The target was the PTS lactose transporter subunit IIB from Eubacteriales: MKTIMTVCGTGLGSSFVVEMNIRGLLGKWGLSDQYQTIHGAVYEVNENDADYFVVAKDLEDIMRGFPNLVILNSIIDEEELEEKLYKALNGE

The starting antibody Fv was: VH: QITLKESGPTLVKPTQTLTLTCTFSGFSVSTPGMYASWIRQPPGKALEWLASIGYRDYKTNNPSLKSRLTVTKDTSKNQVVLTMTNMDPVDTATYYCARIYLSGPSSNAFDIWGQGTLVTVSS VL: DIQMTQSPSSLSTSVGDRVTITCRASQDILIVLAWYQQKPGKAPKLLIYAAKFLASGVASRFSGSGSGTDFTFTISSLQPEDVATYFCQQSFDYPITFGQGTKLEIK

Predicted structure:
């Protein structure tokens, strides 16, 4: 079971919404039983909390070096999320 | 079964400091994704969120009360402690502790609450 | 701060009736809204999270809908045990805020 973590400044609204969109994509891809998800605040997370990290571009520098880091230009762009997450989960 | 229980004084004089303790049973305050929160409700009025502390001690306070509030965690006792300075009669309320668990379907919502403790501030 | 405004403030209706309560956020909170039931002398109980999903063990007569700023909570057929105060709550951003509540009574 692998973990995907979304991160934002407060660990509330935007990371939760991205997490829910990720749950939808995992369902679409038939992967819901292979991945669990969590969201959190940038000031509390560390690199051992998940196998994949998904953040908006404003957190790129703070999160640099985290494993399997996915950077989103827009948290509401579901096509961007689908493309980048698919590549990350497939080792690209 | 997971339970939360508030403990502390029920009567406080104006200007005194209130200390309340929330004891967790059946769930560790150190569990990744766990946030403990303090919420109060004056009689007949709306709930007001006071403060939260995360599993790695990330703290957030209601900005309207920030200078008065301290939240801490004692992992050895599985407890979360609220300290509120300079109490006033308007602070009379039922004080709850509650949990948000970020690694679950009910995330961003308070899925478990303590029974609450009424704190009266009166001279 | 995000203000949550509930309507109505109180409601009296009959067993079996459909009950509708609304909640309005002062700014866009997407779907990050929960509904709680609170009986006198008791802590709130979570009913609905993320605007529309039932919490575990919650009866199917309870439902929620909406997004953005306007949200609706519905009891499809009121039961005697549903007499309580109902609150909405946003956790889109700090400070976490609650609606003022709707007191539901049976005629």
């Amino acid at each position: 079971m692998k973990t995907i973590m979304t991160v934002c400044g407060t660990g509330l609204g935007s990371s939760f919404v991205v997490e829910m969109n990720i749950r939808g994509l995992l369902g679409k891809w038939g992967l819901s039983d292979q991945y669990q998800t969590i969201h959190g605040a940038v000031y509390e997370v560390n690199e051992n909390d998940a196998d994949y990290f998904v953040v908006a571009k404003d957190l790129e520098d703070i999160m640099r070096g985290f494993p399997n880091l996915v950077i989103l230009n827009s948290i509401i762009d579901e096509e961007e999320l689908e493309e980048k997450l698919y590549k990350a989960l497939n080792g690209e | 079964q997971i339970t939360l229980k508030e403990s502390g004084p029920t009567l406080v004089k104006p200007t005194q400091t209130l200390t309340l303790t929330c004891t967790f049973s059946g769930f560790s305050v150190s569990t990744p994704g766990m946030y403990a929160s303090w919420i109060r409700q004056p009689p007949g009025k709306a709930l007001e969120w006071l403060a939260s502390i995360g599993y790695r001690d990330y703290k957030t306070n209601n900005p309207s009360l920030k200078s008065r509030l301290t939240v801490t965690k004692d992992t050895s006792k599985n407890q979360v402690v609220l300290t509120m300075t300079n109490m006033d009669p308007v602070d009379t309320a039922t004080y709850y502790c509650a949990r948000i668990y970020l690694s679950g379907p009910s995330s961003n919502a308070f899925d478990i609450w303590g029974q609450g403790t009424l704190v009266t501030v009166s001279s | 701060d995000i203000q949550m405004t509930q309507s109505p403030s109180s409601l009296s209706t009959s067993v079996g009736d459909r009950v509708t309560i609304t909640c309005r956020a002062s700014q866009d909170i997407l779907i990050v809204l929960a509904w709680y039931q609170q009986k006198p002398g008791k802590a709130p109980k979570l009913l609905i999270y993320a605007a529309k999903f039932l919490a575990s063990g919650v009866a199917s007569r309870f439902s929620g809908s909406g997004s953005g700023t306007d949200f609706t909570f519905t009891i499809s057929s009121l039961q005697p045990e549903d007499v309580a105060t109902y609150f909405c709550q946003q956790s889109f951003d700090y400070p976490i805020t609650f609606g003022q509540g709707t007191k539901l009574e049976i005629k």

The site ran from a loop at Thr10, Gly11 and Leu12 into a helix bearing Gly13, Phe16, Val17 and Met20. Beside these lay a strand with Ile38 and His39, followed by an acidic loop with Glu44 and Asp49. The light chain mostly faced the first loop and the helix, and the heavy chain the strand and the acidic loop.

Antibody residues carry H: or L: and are numbered sequentially along each chain, while unprefixed residues are the target's. All structures and binding outcomes here were computed by a model, and none was measured. Each design was compared with the template, meaning the best design up to that point.

With L:isoleucine 96 to tyrosine in CDR-L3, the predicted complex seemed more tightly bound than the start. The isoleucine had only grazed Leu12, whereas the tyrosine hydrogen-bonded to the backbone of Gly11. Glycine leaves its backbone accessible, which probably suited a long side chain with a polar tip. Leu12 also lost L:Tyr94 as a partner and gained H:Tyr35 and H:Leu102. This design became the template.

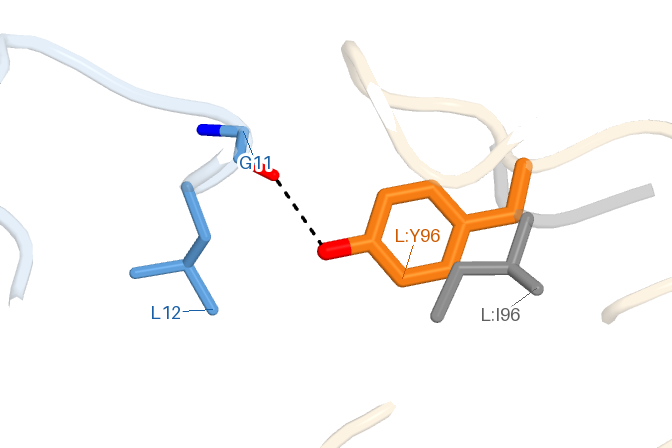
L:isoleucine 96 to tyrosine, with the old side chain in gray, the new one in orange, and target residues Gly11 and Leu12 in blue. Here and below, any dashes link polar atoms that lie close in one sampled model; the text goes by what most predictions agree on, which may be fewer bonds.

L:serine 91 to threonine came out about equivalent to the template in predicted binding. This CDR-L3 serine had brushed Gly11 and Gly13, and the extra methyl added only a glancing contact with Leu12. Hydrogen bonds from H:Asn108 to the Leu12 backbone and from L:Asp93 to Thr10 disappeared at no evident cost. The template kept serine.

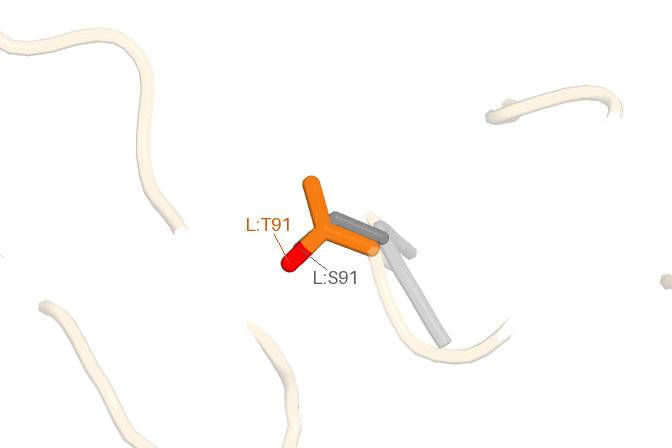
L:serine 91 to threonine, with no target residue near enough to be drawn.

The model suggested that H:tyrosine 35 to phenylalanine hindered recognition of the target. In CDR-H1, both rings rested against Leu12 and Glu44, but only tyrosine could hydrogen-bond to Glu44. Since the packing survived, the missing hydroxyl was the likely cause: a carboxylate at an interface generally needs a polar partner to replace the water it gives up. Tyrosine stayed.

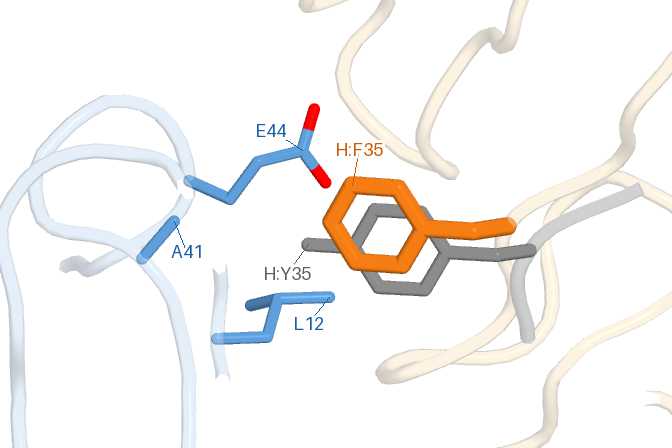
H:tyrosine 35 to phenylalanine, beside Leu12, Ala41 and Glu44.

With L:valine 32 to methionine, the modelled complex seemed more loosely bound. Either side chain at this CDR-L1 position lay against Gly13 and Phe16. However, L:Phe92 lost its backbone hydrogen bond with Gly13 and its packing against Gly13 and Ser14. The longer methionine may have crowded the start of the helix, and a new hydrogen bond from H:Ser107 to His39 apparently did not compensate. The substitution was dropped.

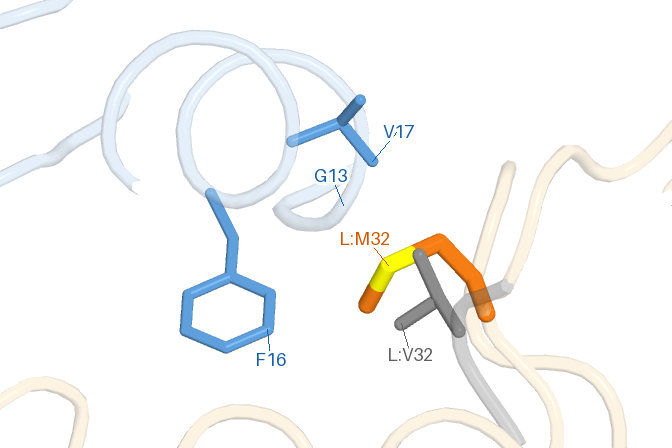
L:valine 32 to methionine, with Gly13, Phe16 and Val17.

Set against the template, H:serine 103 to tyrosine was predicted to bind about equally well. The CDR-H3 serine had hardly reached Ile38, while the ring settled against it, as did H:Leu102. Meanwhile H:Ser107 left Phe16, and H:Asn108 lost its hydrogen bond to the Leu12 backbone. Gains and losses along the loop may have cancelled, and the template was unchanged.

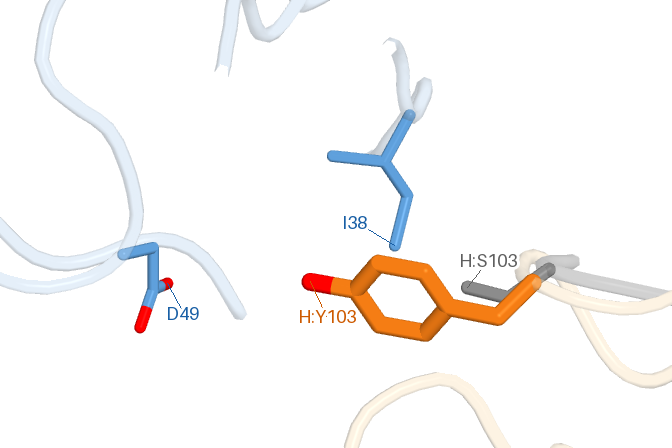
H:serine 103 to tyrosine, shown with Ile38 and Asp49.

The model indicated that L:tyrosine 96 to phenylalanine severely hindered recognition. Without the hydroxyl, the bond to the Gly11 backbone was gone and the ring leaned on Leu12. That leucine now met H:Ile100 and L:Ser91 in place of H:Tyr35 and H:Leu102. An aromatic ring alone was evidently not enough, and the hydrogen bond probably helped seat the target loop between the two chains. Tyrosine was retained.

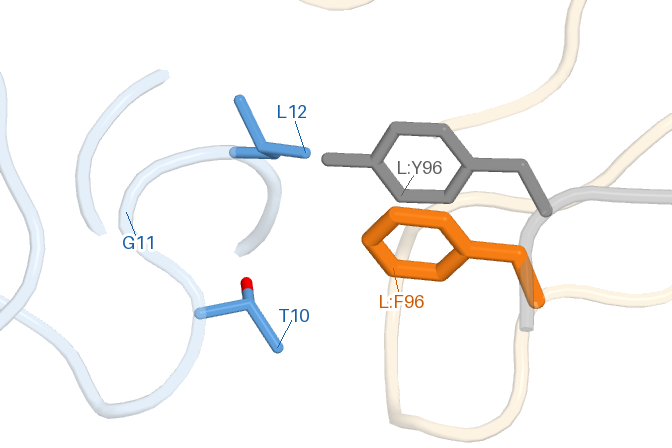
L:tyrosine 96 to phenylalanine, next to Thr10, Gly11 and Leu12.

With L:tyrosine 96 to proline, the complex seemed far more loosely bound in the prediction. Proline made no lasting contact with the target, and H:Tyr35 and H:Leu102 again came away from Leu12. Its rigid backbone might have added to the damage, but the simplest reading was that, like phenylalanine and isoleucine, it had no side-chain donor for Gly11. It was not carried forward.

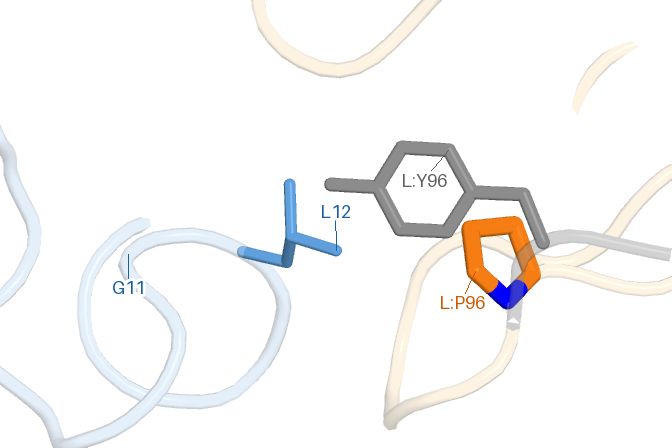
L:tyrosine 96 to proline, with Gly11 and Leu12.

H:tyrosine 35 to lysine gave much weaker predicted binding than the template. Lysine still touched Leu12 and replaced the hydrogen bond to Glu44 with a salt bridge, but the backbones of H:Asp57 and H:Tyr58 lost their bonds to that glutamate. A complementary charge on a flexible chain seemed a poor replacement for a hydroxyl on a rigid ring, perhaps because it held Glu44 differently against CDR-H2. The template kept its tyrosine.

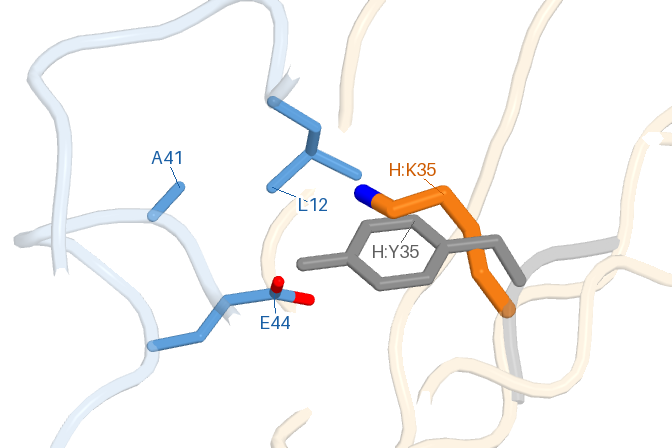
H:tyrosine 35 to lysine, among Leu12, Ala41 and Glu44.

According to the model, L:phenylalanine 92 to tyrosine made little difference to recognition. Both CDR-L3 residues covered Gly13 and Ser14 and formed a backbone-to-backbone hydrogen bond with Gly13. The added hydroxyl found no target partner, which could explain the tie, although the bond from L:Asp93 to Thr10 was lost. Phenylalanine remained.

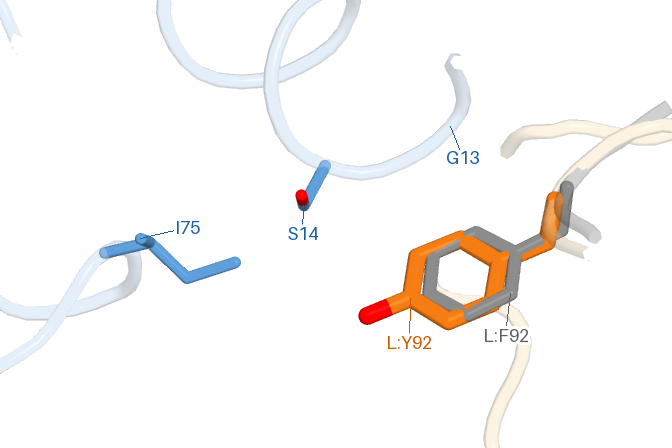
L:phenylalanine 92 to tyrosine, near Gly13, Ser14 and Ile75.

With H:proline 32 to leucine, the computed complex seemed more tightly bound. The CDR-H1 proline had no stable contact, whereas leucine reached Ile38 and Asp49, plausibly filling space between the strand and the acidic loop. CDR-H3 engaged the strand more closely too: the H:Leu102 backbone hydrogen-bonded to His39, and H:Ser103 bonded to the Thr37 backbone and pressed against Ile38. These gains apparently outweighed hydrogen bonds lost at Glu44 and Leu12. This design, which also carried L:Tyr96, became the template.

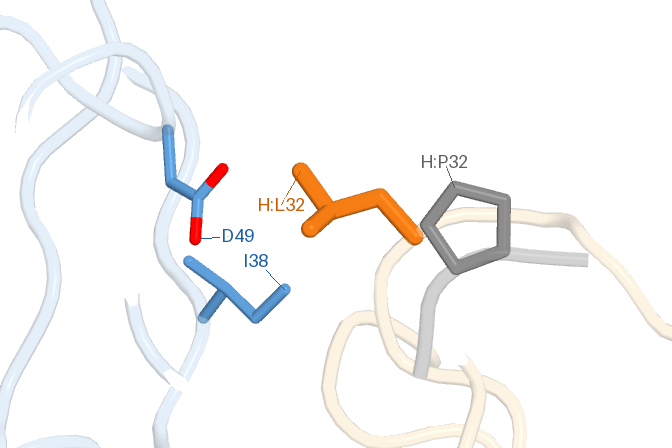
H:proline 32 to leucine, alongside Ile38 and Asp49.

Against that template, H:serine 103 to phenylalanine was predicted to be weaker. The ring kept contact with Ile38 but could not make serine's bond to the Thr37 backbone. H:Leu32 also lost Ile38, and H:Leu102 lost its packing on Leu12 and its bond to His39. Tyrosine had been tolerated here before H:Leu32 arrived, so a ring may have become costly once leucine and serine had engaged the strand, though the two rings were never compared on one template. Serine stayed.

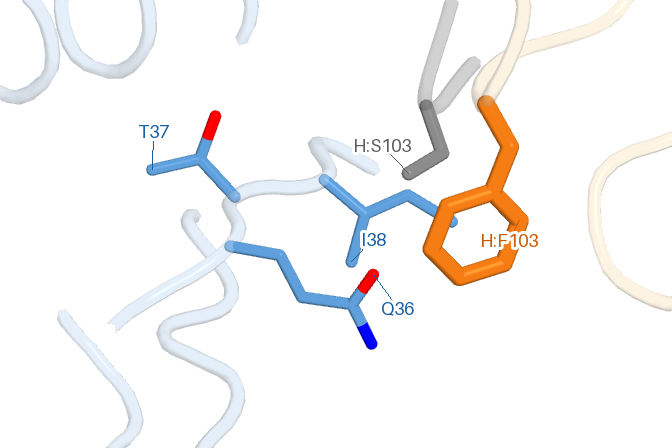
H:serine 103 to phenylalanine, with Gln36, Thr37 and Ile38.

The model suggested that L:leucine 30 to methionine left recognition essentially unaffected. This CDR-L1 position kept Val17 and exchanged Ile76 for Ile75. One hydrophobic contact seemed about as good as the other, and the template kept leucine.

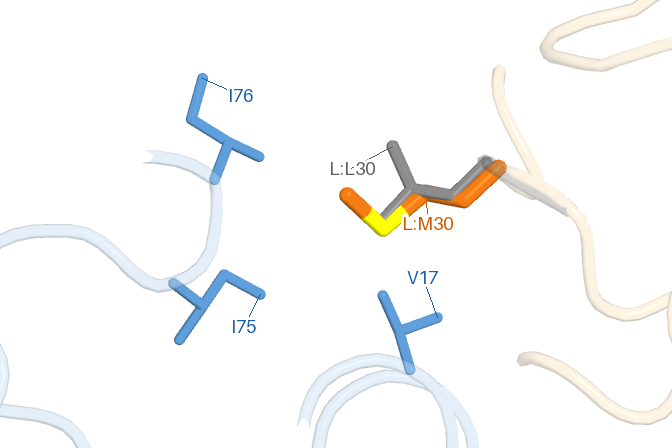
L:leucine 30 to methionine, beside Val17, Ile75 and Ile76.

With H:tyrosine 58 to valine, the predicted complex seemed more loosely bound. The CDR-H2 tyrosine had lain against Tyr43 and Glu44 while its backbone hydrogen-bonded to Glu44. Valine preserved only the packing against Glu44. It was probably too short to reach Tyr43, and the lost bond illustrated how changing a side chain can disturb a backbone interaction. The design was set aside.

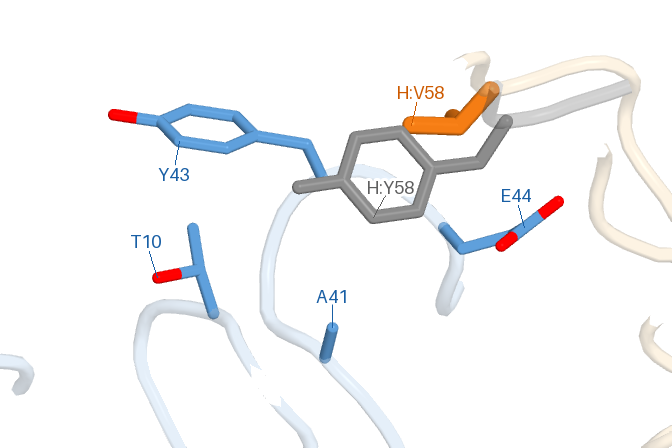
H:tyrosine 58 to valine, with Thr10, Ala41, Tyr43 and Glu44.

H:isoleucine 100 to methionine came out stronger than the template in predicted binding. Isoleucine, near the base of CDR-H3, had made no persistent target contact, and methionine only skimmed Leu12. The contacts did not really explain the gain, though an unbranched side chain might have fitted more easily there. The substitution joined L:Tyr96 and H:Leu32 in the template.

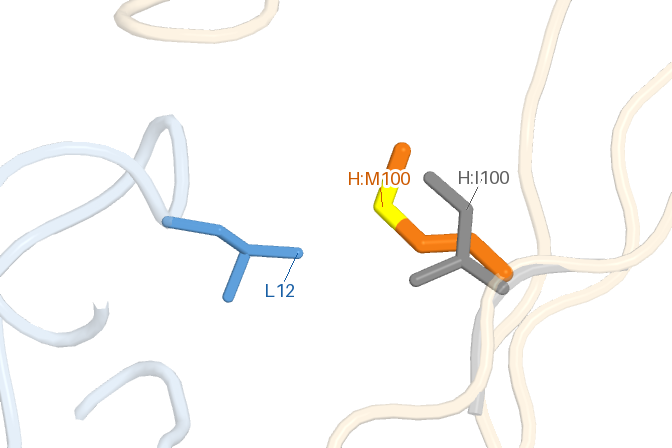
H:isoleucine 100 to methionine, shown with Leu12.

In the model, H:serine 107 to aspartate had no clear effect on recognition. Where the CDR-H3 serine had just grazed Phe16, aspartate packed against Phe16 and Arg23, formed a salt bridge with Arg23 and hydrogen-bonded to His39. It also sat near the negatively charged Glu19. That repulsion, along with the cost of stripping water from a carboxylate, may have offset the new contacts. Serine was kept.

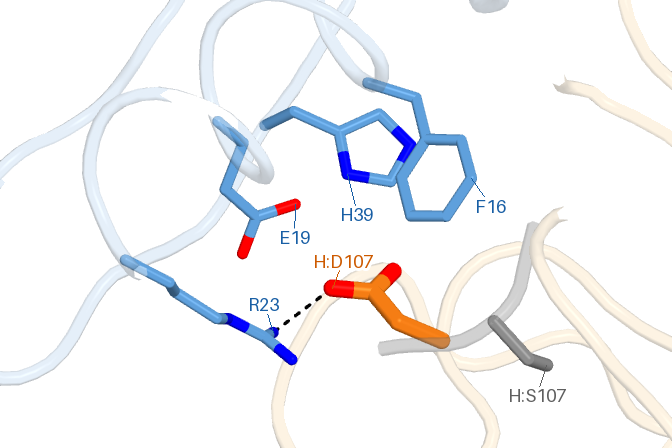
H:serine 107 to aspartate, among Phe16, Glu19, Arg23 and His39.

With H:arginine 56 to aspartate, the modelled complex seemed far more loosely bound. The CDR-H2 arginine had formed a salt bridge with Asp49, lain along Glu44 and Asn46, and shared hydrogen bonds with Glu44 involving the backbone of each. Aspartate merely rested against Glu44, and backbone bonds from H:Tyr58 to Glu44 and from H:Leu102 to His39 vanished as well. A short, negative side chain was presumably ill suited to this acidic loop. Arginine stayed.

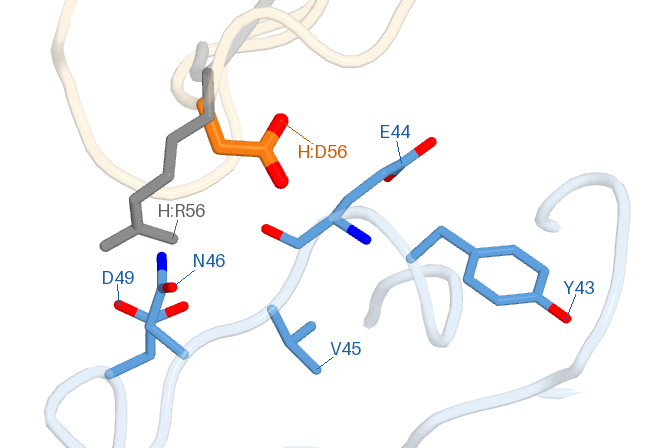
H:arginine 56 to aspartate, with Tyr43, Glu44, Val45, Asn46 and Asp49.

Compared with the template, H:arginine 56 to leucine was predicted to be much weaker. Leucine still touched Glu44 and bonded to it through its own backbone, but it gave up the Asp49 salt bridge, the Asn46 contact and the bond to the Glu44 backbone. Because a neutral residue also fared badly, repulsion alone was unlikely to explain the aspartate result. The position appeared to need arginine's reach and positive, hydrogen-bonding tip, which the template retained.

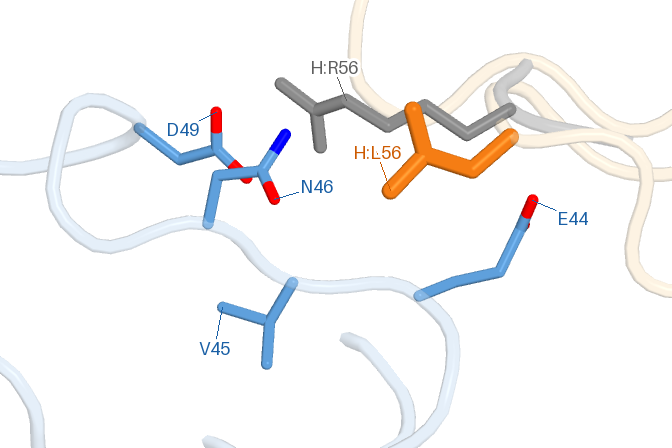
H:arginine 56 to leucine, next to Glu44, Val45, Asn46 and Asp49.

The model suggested that H:serine 106 to asparagine did not appreciably affect recognition. The CDR-H3 serine had hydrogen-bonded to Glu19, while asparagine held no consistent contact. That bond seemed to be worth little, perhaps because water could readily replace it. The substitution was not adopted.

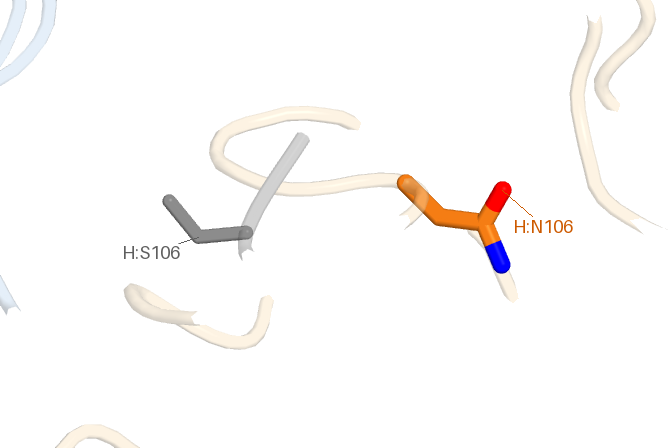
H:serine 106 to asparagine, with the old binder laid onto the new pose and no target residue near enough to be drawn.

The best design overall combined L:isoleucine 96 to tyrosine, H:proline 32 to leucine and H:isoleucine 100 to methionine. It was predicted to bind far better than the start, and its interface was modelled with confidence. Its sequence was: VH: QITLKESGPTLVKPTQTLTLTCTFSGFSVSTLGMYASWIRQPPGKALEWLASIGYRDYKTNNPSLKSRLTVTKDTSKNQVVLTMTNMDPVDTATYYCARMYLSGPSSNAFDIWGQGTLVTVSS VL: DIQMTQSPSSLSTSVGDRVTITCRASQDILIVLAWYQQKPGKAPKLLIYAAKFLASGVASRFSGSGSGTDFTFTISSLQPEDVATYFCQQSFDYPYTFGQGTKLEIK

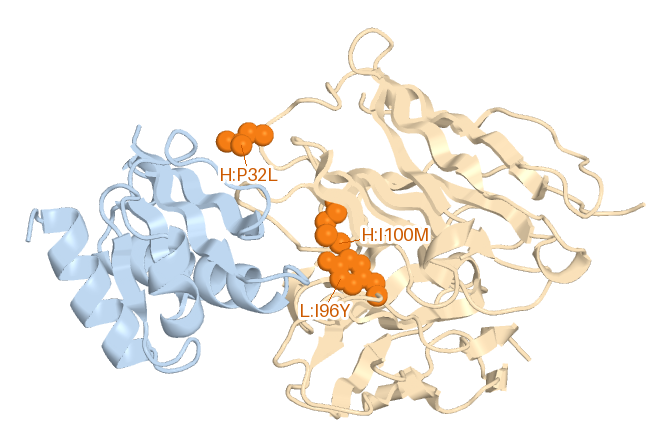
The whole final complex, with the target in pale blue, the binder in pale orange, and side chains that differ from the start as orange spheres.

For this target, the predictions favored well-placed polar groups facing the two loops. That meant tyrosine at L:96 to reach the Gly11 backbone, tyrosine at H:35 to span Leu12 and Glu44, and arginine at H:56 to engage Glu44 and Asp49, supported by the ring of H:Tyr58 against Tyr43. Around these, they favored leucine at H:32 against Ile38, methionine at H:100 near Leu12, and a compact valine at L:32 against the helix.

They argued against removing the hydroxyl at L:96 or H:35, trading H:Tyr35 for lysine, making H:56 acidic or aliphatic, shrinking H:58, lengthening L:32, or placing phenylalanine at H:103 alongside H:Leu32. The substitutions tried at L:30, L:91, L:92, H:106 and H:107 were tolerated without predicted gain. Even a new salt bridge did not ensure an improvement, and the predictions favored keeping the hold on Gly11, Leu12 and Glu44 while adding hydrophobic contact from positions that had made none.